Side-chain swaps in a minibinder against a thioesterase domain-containing protein

Target sequence: MRVAPYFIEEYVRWSDVDFAGIIFYGSYVRFFEIAETELFRACGLAYAQVFDRYDVFLPRKAVHSEFYSPARLDDRLRVATYVGRIGTTSLTLNFDVFRGTGQALTAAGWMVLVCVDRKQLRPRPLPAALIEALAPHTLSLEAARAQLGAALPAP

Starting binder sequence, a 63-residue minibinder: SDRDRLSLTVEWVSDGRTRRAEVRFTRDGNVLRASQDFPGFSTRDVRAALHIAEPKALAALSR

Predicted structure:
């Protein structure tokens, strides 16, 4: 089975930047949410279908961001998203962000989603069919970064 | 060192409710890292918390 990160492209918008046209760090969280949504849609897991089909919600428990270099108004961002760790009741989505056609990471991050029962909002096991649907985009950070040719900033 | 780590609790009002978040920062050379825990479905609050915390963190971590 071939596995790979799922890509979206977004432009840095006026609402994403300060007066000098430099991206706010919080703006990357908007890109992460879009990328998560589009990954799930590409897997046949649009949120309404997931909620209705499995009687669950997938609230976010944690978000982590790393900021390497600034992006500016109108930059084209390529966001690669992949599923890393899968626990019993949680999964982690990883995000690698590139500017333009380059291979240097401008930002990266991850989100932890927790599977909860829709009615009681208590953690429950991830449905096996959901895990299977995500499999084409499930790979380790190391494998994903190698496929992407991602360049990390020097210390 | 403690100068490379900072935890900030920030508050703001959204949809008529007071929101509170802890944003934990570390700096490693030119790399800034930020982490937040929250129960929720939307990233709007995560964005708001980072927007408030970021300038405070940059000022504090530089000292």
């Amino acid at each position: 089975m071939r596995v790979a990160p799922y890509f979206i492209e977004e432009y840095v918008r006026w609402s994403d930047v300060d007066f000098a046209g430099i991206i706010f760090y919080g703006s990357y969280v908007r890109f992460f949410e879009i990328a998560e949504t589009e990954l799930f849609r590409a897997c046949g897991l649009a949120y309404a279908q997931v909620f209705d089909r499995y009687d669950v919600f997938l609230p976010r428990k944690a978000v982590h961001s790393e900021f390497y270099s600034p992006a500016r108004l109108d930059d084209r961002l390529r966001v690669a998203t992949y599923v890393g760790r899968i626990g019993t009741t949680s999964l982690t989505l990883n995000f690698d962000v590139f500017r333009g056609t380059g291979q240097a990471l401008t930002a990266a991050g991850w989100m932890v989603l927790v599977c909860v029962d829709r009615k009681q909002l208590r953690p429950r096991p991830l449905p096996a069919a959901l895990i299977e649907a995500l499999a084409p985009h499930t790979l380790s950070l190391e494998a994903a970064r190698a496929q992407l040719g991602a360049a990390l900033p020097a210390p | 060192s403690d100068r490379d780590r900072l935890s900030l609790t920030v508050e703001w009002v959204s949809d008529g409710r007071t929101r509170r978040a802890e944003v934990r920062f570390t700096r490693d050379g030119n790399v800034l890292r930020a982490s937040q825990d929250f129960p929720g479905f939307s990233t709007r609050d995560v964005r708001a918390a980072l927007h408030i915390a970021e300038p405070k963190a940059l000022a504090a971590l530089s000292r």

The site comprises a target strand running from K61 to F67, the loop leading into it, and a neighbouring helix that carries Y25, G26, V29, R30 and E33. In the starting model, the binder's third strand pairs with the target strand through backbone hydrogen bonds at binder L32, A34 and Q36. The binder's following loop, from F38 to F41, lies along target P59 to K61, and its helix faces the target helix. Every structure and effect described here comes from computation, and none from measurement. Each variant is made from the best design so far and compared with it.

The first variant, L32Q in the binder's third strand, is predicted to weaken binding greatly. The leucine rests against target Y25 and F67 while its backbone hydrogen-bonds to F67. With glutamine, the binder cannot be placed reliably on the target. A polar amide is probably a poor replacement for a hydrocarbon beside these aromatic rings.

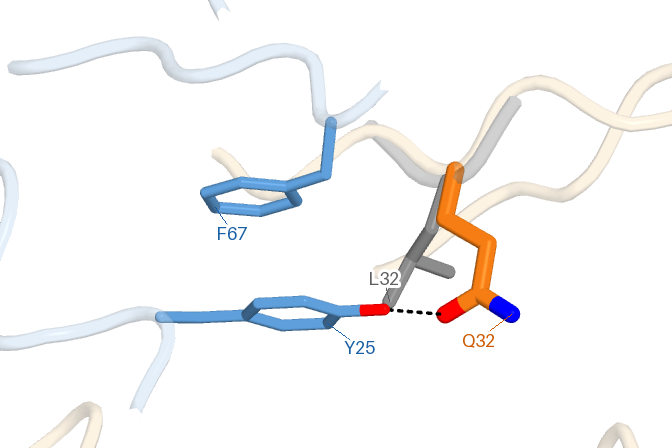
Binder swap L32Q beside target Y25 and F67, with the old side chain in gray, the new one in orange and target residues in blue. Each close-up shows one of several predicted models, with close polar atoms joined by dashes; the text follows the consensus of the predictions, so the two can differ.

For A34L, two residues along the same strand, the predicted effect is negative. The alanine forms backbone hydrogen bonds with target H64 and S65, and the leucine variant yields no dependable model of the complex. There may be too little room for a larger side chain where the strands pair.

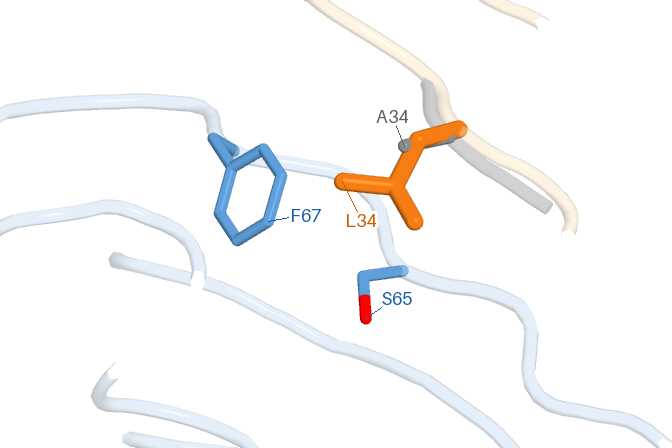
Binder swap A34L with target S65 and F67.

A34R is predicted to bind much more weakly. Again the binding geometry is uncertain, so the fate of the bonds to target H64 and S65 cannot be followed. Both leucine and arginine are far larger than alanine, which suggests a size limit, and burying a charge could add to the cost.

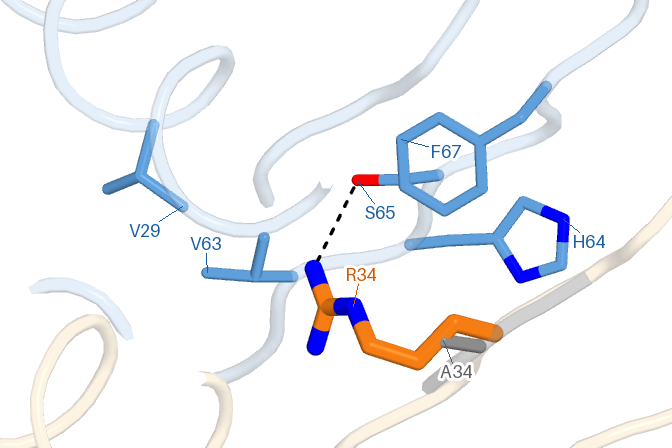
Binder swap A34R with target V29, V63, H64, S65 and F67.

L32D has a strongly negative predicted effect. Aspartate puts a short, charged side chain where leucine meets target Y25 and F67, and no trustworthy arrangement of the two chains emerges. Together with the glutamine result, this suggests that the position needs to be nonpolar.

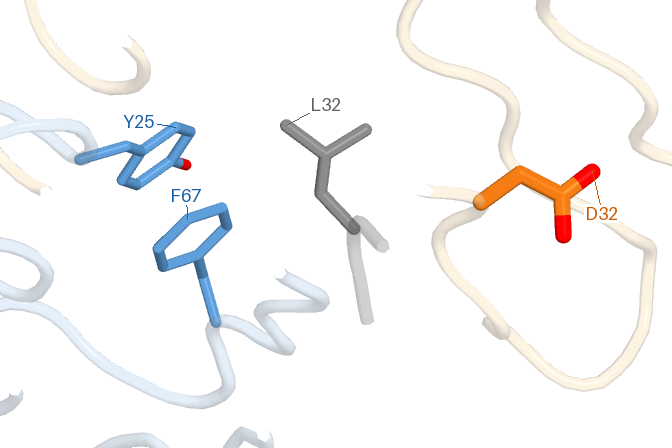
Binder swap L32D, overlaid on the earlier design's pose, with target Y25 and F67.

E54Q, in the binder's helix, is predicted to strengthen binding. Glutamate and glutamine both lie against target Y25 and hydrogen-bond to its backbone, so the contacts alone do not explain the gain. A neutral amide may be cheaper to withdraw from water than a carboxylate. Q54 is carried forward.

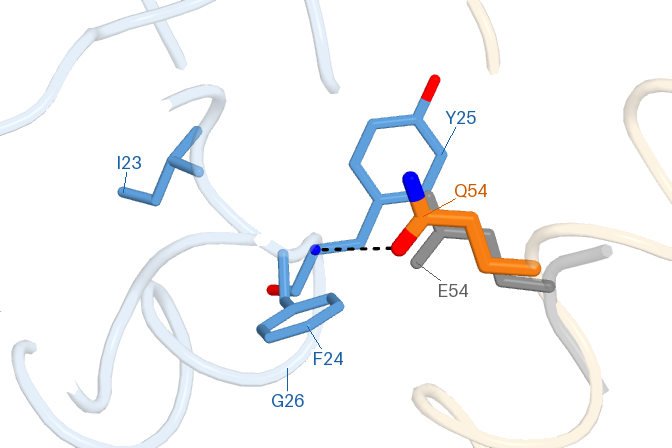
Binder swap E54Q with target I23, F24, Y25 and G26.

Q36L, in the binder's third strand, is predicted to weaken binding. Leucine keeps the backbone hydrogen bond that glutamine makes with target V63. The losses lie in the binder's loop, where F41 leaves target F57 and P59 and gives up its backbone bond to R60. The glutamine may help to position that loop.

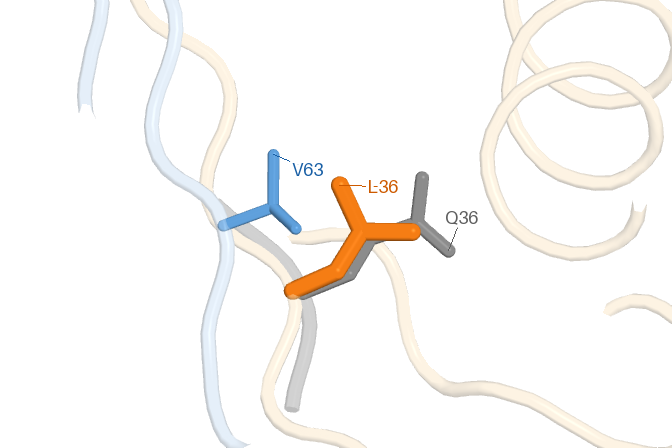
Binder swap Q36L with target V63.

With Q36F, the predicted effect is negative and large. The ring adds a side-chain contact with target V63 and the backbone bond survives, but binder F41 loses the same links to target F57, P59 and R60. Extra hydrophobic contact at position 36 does not appear to make up for changes elsewhere.

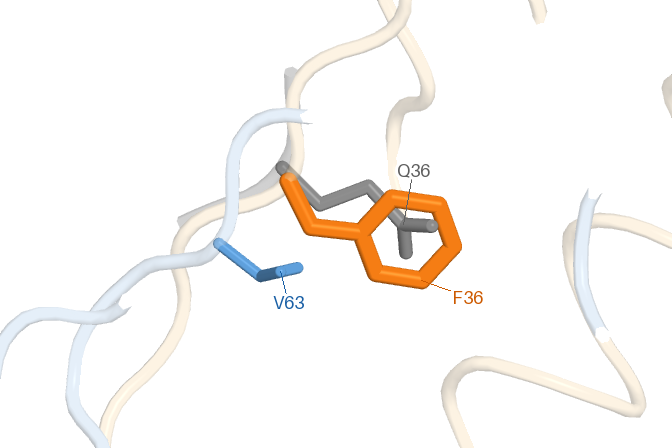
Binder swap Q36F with target V63.

The L32I variant is predicted to bind more tightly. Isoleucine retains leucine's contacts with target Y25 and F67 and the backbone bond to F67. In addition, F25 in the binder's second strand now reaches target Y25. Isoleucine's β-branched side chain is well suited to strands, and it may settle this one while keeping the patch nonpolar. I32 joins Q54 in the best design so far.

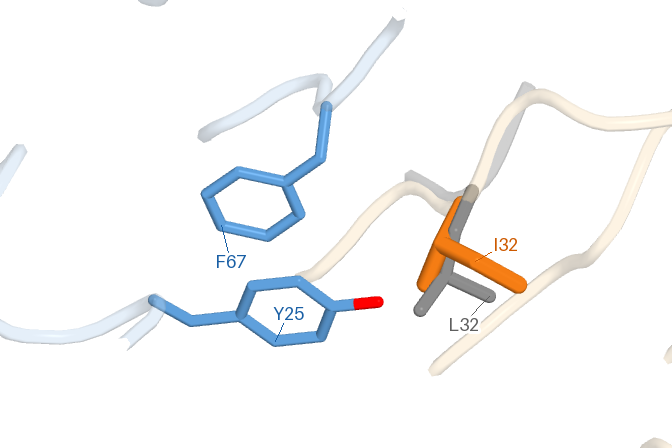
Binder swap L32I with target Y25 and F67.

F38P, in the binder's loop, is predicted to weaken binding severely. The phenylalanine touches target K61 and shares a backbone hydrogen bond with it, whereas the proline variant has no well-defined position on the target. Proline removes the aromatic ring, lacks a backbone NH and restricts the chain's shape, and any of these could contribute.

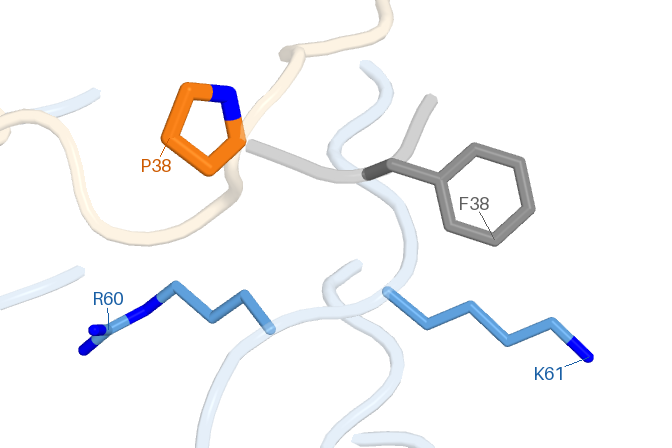
Binder swap F38P, overlaid on the earlier design's pose, with target R60 and K61.

In the binder's helix, L50Y is predicted to bind far more weakly. Leucine sits against target Y25 and G26, while tyrosine contacts G26 and V29 and no longer meets Y25. Binder F41 also loses its contact with target F57 and its backbone bond to R60. The larger ring plausibly fits badly against the target helix and shifts the binder.

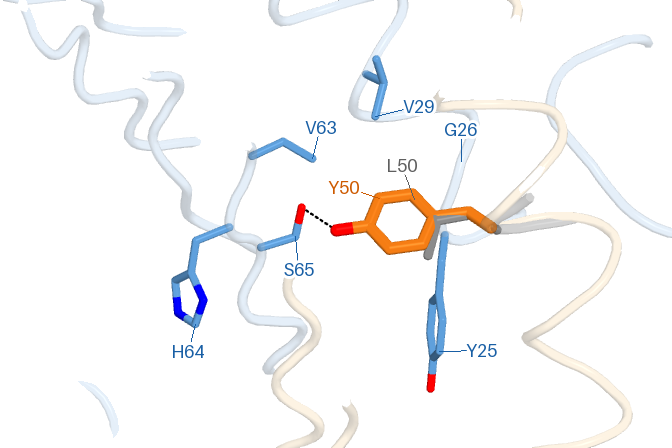
Binder swap L50Y with target Y25, G26, V29, V63, H64 and S65.

Q36F, now made in the design that carries I32, again has a large negative predicted effect. As before, phenylalanine keeps the backbone bond to target V63 and adds a side-chain contact there, while binder F41 parts from target F57, P59 and R60. The change at position 32 does not make this ring acceptable.

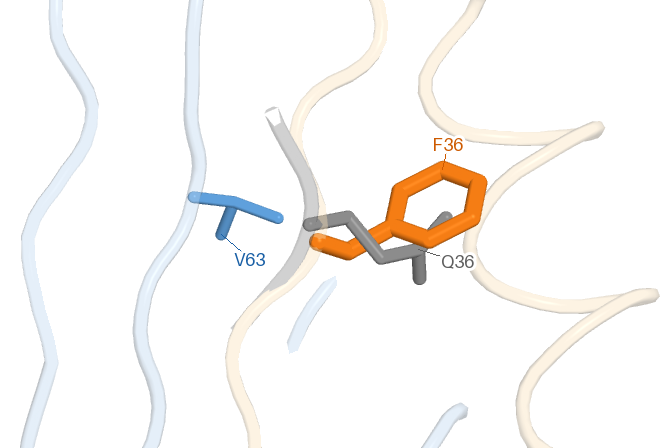
Binder swap Q36F, in the design carrying I32, with target V63.

I32M leaves predicted binding essentially unchanged. Methionine, like isoleucine, touches target Y25 and F67 and keeps the backbone bond to F67. Since it is not β-branched, branching cannot be the only way to improve on leucine, and the shared requirement seems to be a nonpolar side chain that fits the rings. The best design so far keeps I32.

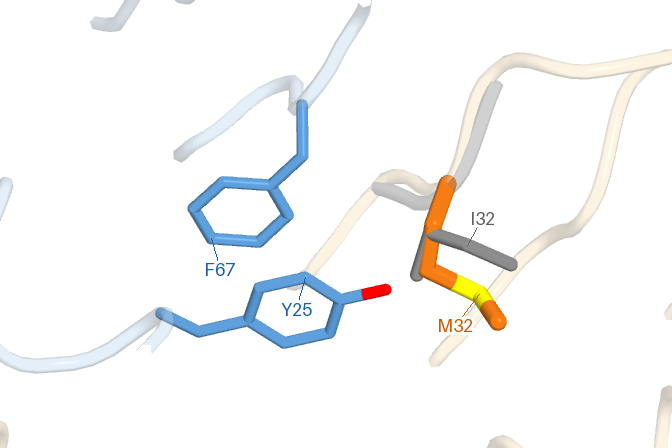
Binder swap I32M with target Y25 and F67.

For F25P, in the binder's second strand, the predicted effect is strongly negative. The phenylalanine contacts target Y25, and with proline the complex cannot be modelled with confidence. Proline interrupts the hydrogen bonding of a sheet, so damage to the binder's own fold may matter more than the lost ring contact.

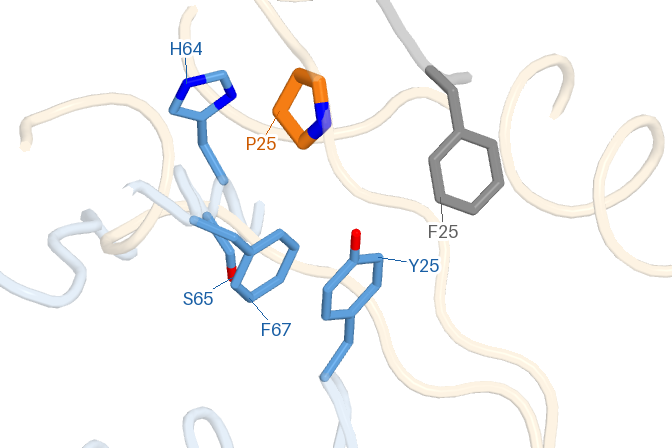
Binder swap F25P, overlaid on the earlier design's pose, with target Y25, H64, S65 and F67.

L50Q is predicted to weaken binding greatly. Glutamine keeps leucine's contact with target G26 but not with Y25. Binder F25 also leaves target Y25, binder G40 loses its backbone bond to R60, and binder F41 leaves F57. New contacts from binder A34 to target F67, and from binder F38 to target R60 and A62, do not compensate. Both replacements for L50 lose Y25, suggesting that leucine's shape and nonpolar surface suit this spot.

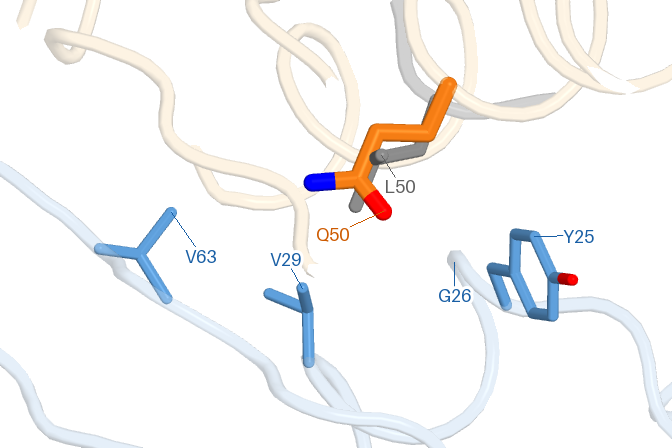
Binder swap L50Q with target Y25, G26, V29 and V63.

At the next helix position, H51N is predicted to strengthen binding. Histidine leans on target F24, and asparagine preserves that contact while adding a hydrogen bond to the backbone of target G26. The small amide seems well placed to satisfy a backbone group near the start of the target helix. N51 is kept alongside I32 and Q54.

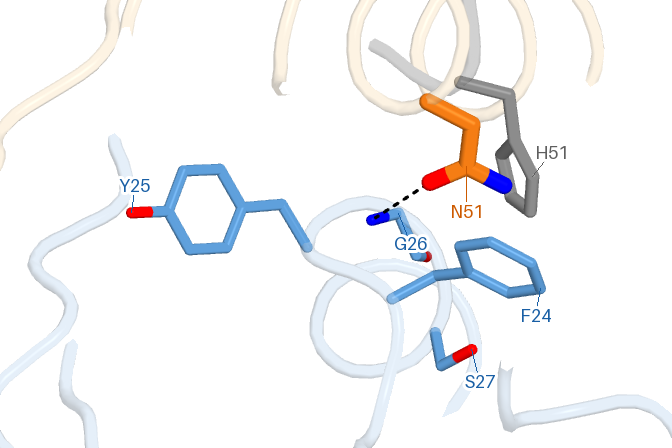
Binder swap H51N with target F24, Y25, G26 and S27.

The Q36M variant is predicted to bind more weakly. Methionine maintains the backbone bond to target V63 and adds side-chain contact with it, but binder G40 loses its bond to target R60, and binder F41 leaves target F57 and P59. Even a flexible nonpolar side chain of about glutamine's size appears to disturb the loop.

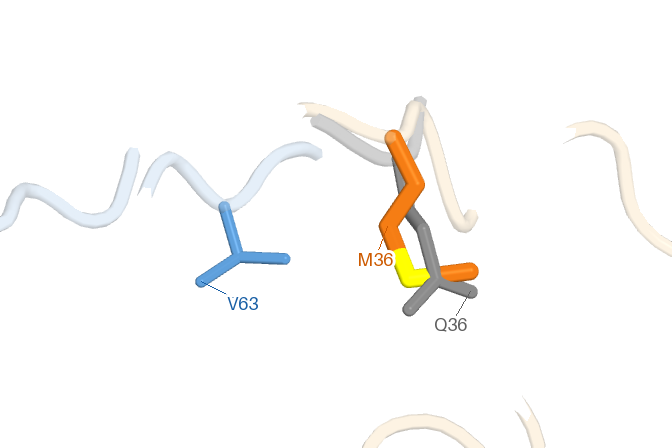
Binder swap Q36M with target V63.

For P39L, within that loop, the predicted effect is positive. Proline rests against target R60 and K61, whereas leucine touches P59 and forms backbone hydrogen bonds with both R60 and K61. Binder F38 gains contacts with target R60, A62 and V63. In exchange, binder G40 loses its bond to R60, binder F41 leaves F57, and binder F25 leaves target Y25. Replacing proline frees a backbone NH and probably lets the loop continue the strand pairing, which may outweigh these losses. L39 is carried forward.

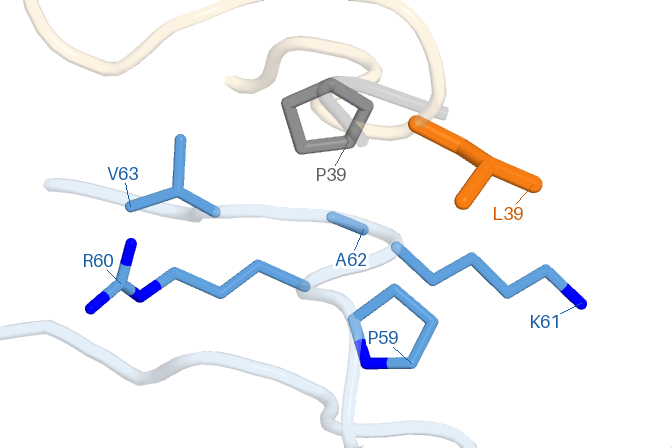
Binder swap P39L with target P59, R60, K61, A62 and V63.

Q36Y is predicted to weaken binding by a wide margin. Tyrosine keeps the backbone bond to target V63 and lies against that residue. Binder F25 regains target Y25, but binder R47 loses a hydrogen bond to the backbone of target G26. The loss here is in the helix, so disruption at F41 cannot explain every result at position 36. Glutamine is favored over all the replacements tried, especially the aromatic ones, for reasons the contacts only partly reveal.

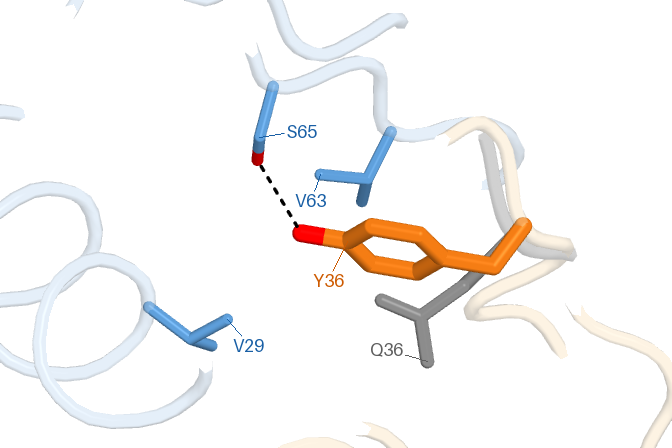
Binder swap Q36Y with target V29, V63 and S65.

F38L has a negative predicted effect. In the best design so far, the phenylalanine contacts target R60, K61, A62, V63 and M111. Leucine retains K61, A62 and V63 and the backbone bond to K61, but reaches neither R60 nor M111. Binder L39 loses its backbone bond to target R60, and binder R47 its bond to G26, although binder F25 gains target Y25 and binder T43 gains R60. The larger ring probably fills this space better and steadies the loop.

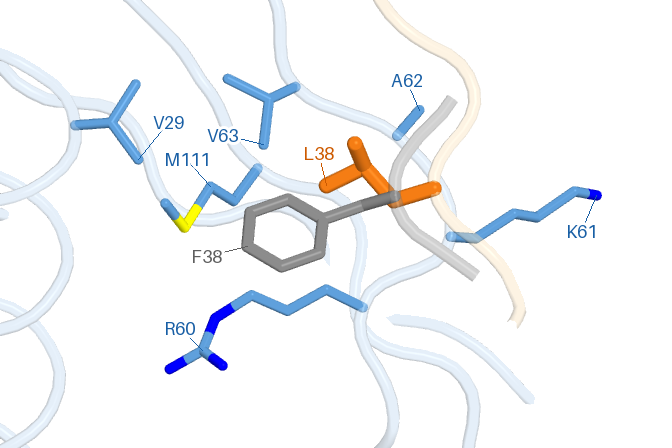
Binder swap F38L with target V29, R60, K61, A62, V63 and M111.

The best design overall combines L32I, P39L, H51N and E54Q. It is predicted to bind much more tightly than the starting design, and its interface is modelled with confidence.

Final binder sequence: SDRDRLSLTVEWVSDGRTRRAEVRFTRDGNVIRASQDFLGFSTRDVRAALNIAQPKALAALSR

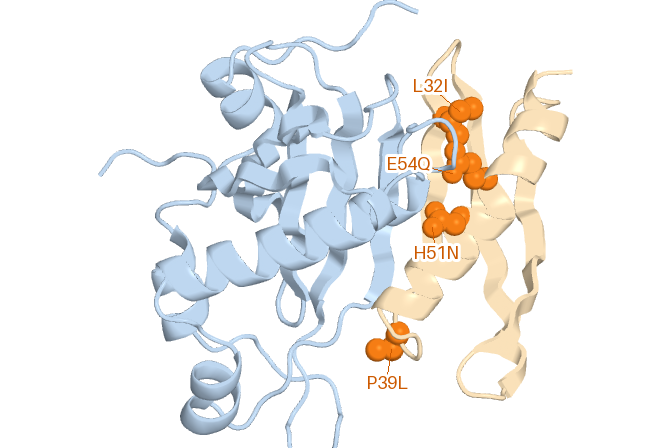
The whole final complex, with the target in pale blue, the binder in pale orange and the side chains that differ from the start as orange spheres.

For this target, the predictions favor a binder that pairs its backbone with the stretch from R60 to F67, using binder positions 32, 34, 36, 38 and 39. Position 32 calls for a nonpolar side chain against target Y25 and F67, preferably isoleucine or methionine. Alanine is preferred at 34 and glutamine at 36. Phenylalanine at 38 reaches as far as target M111, and leucine in place of proline at 39 allows backbone bonds to R60 and K61. The salt bridge from binder R33 to target E66 and the hydrogen bond from binder T43 to target E33 appear in both the starting and final models, but neither position was varied.

On the binder's helix, the predictions favor leucine at 50 against target Y25 and G26, and neutral amides that hydrogen-bond to the target backbone: asparagine at 51 for G26 and glutamine at 54 for Y25. They disfavor polar or charged side chains at 32, bulky ones at 34, nonpolar or aromatic replacements at 36, a smaller side chain at 38, tyrosine or glutamine at 50, and proline at 25, 38 or 39.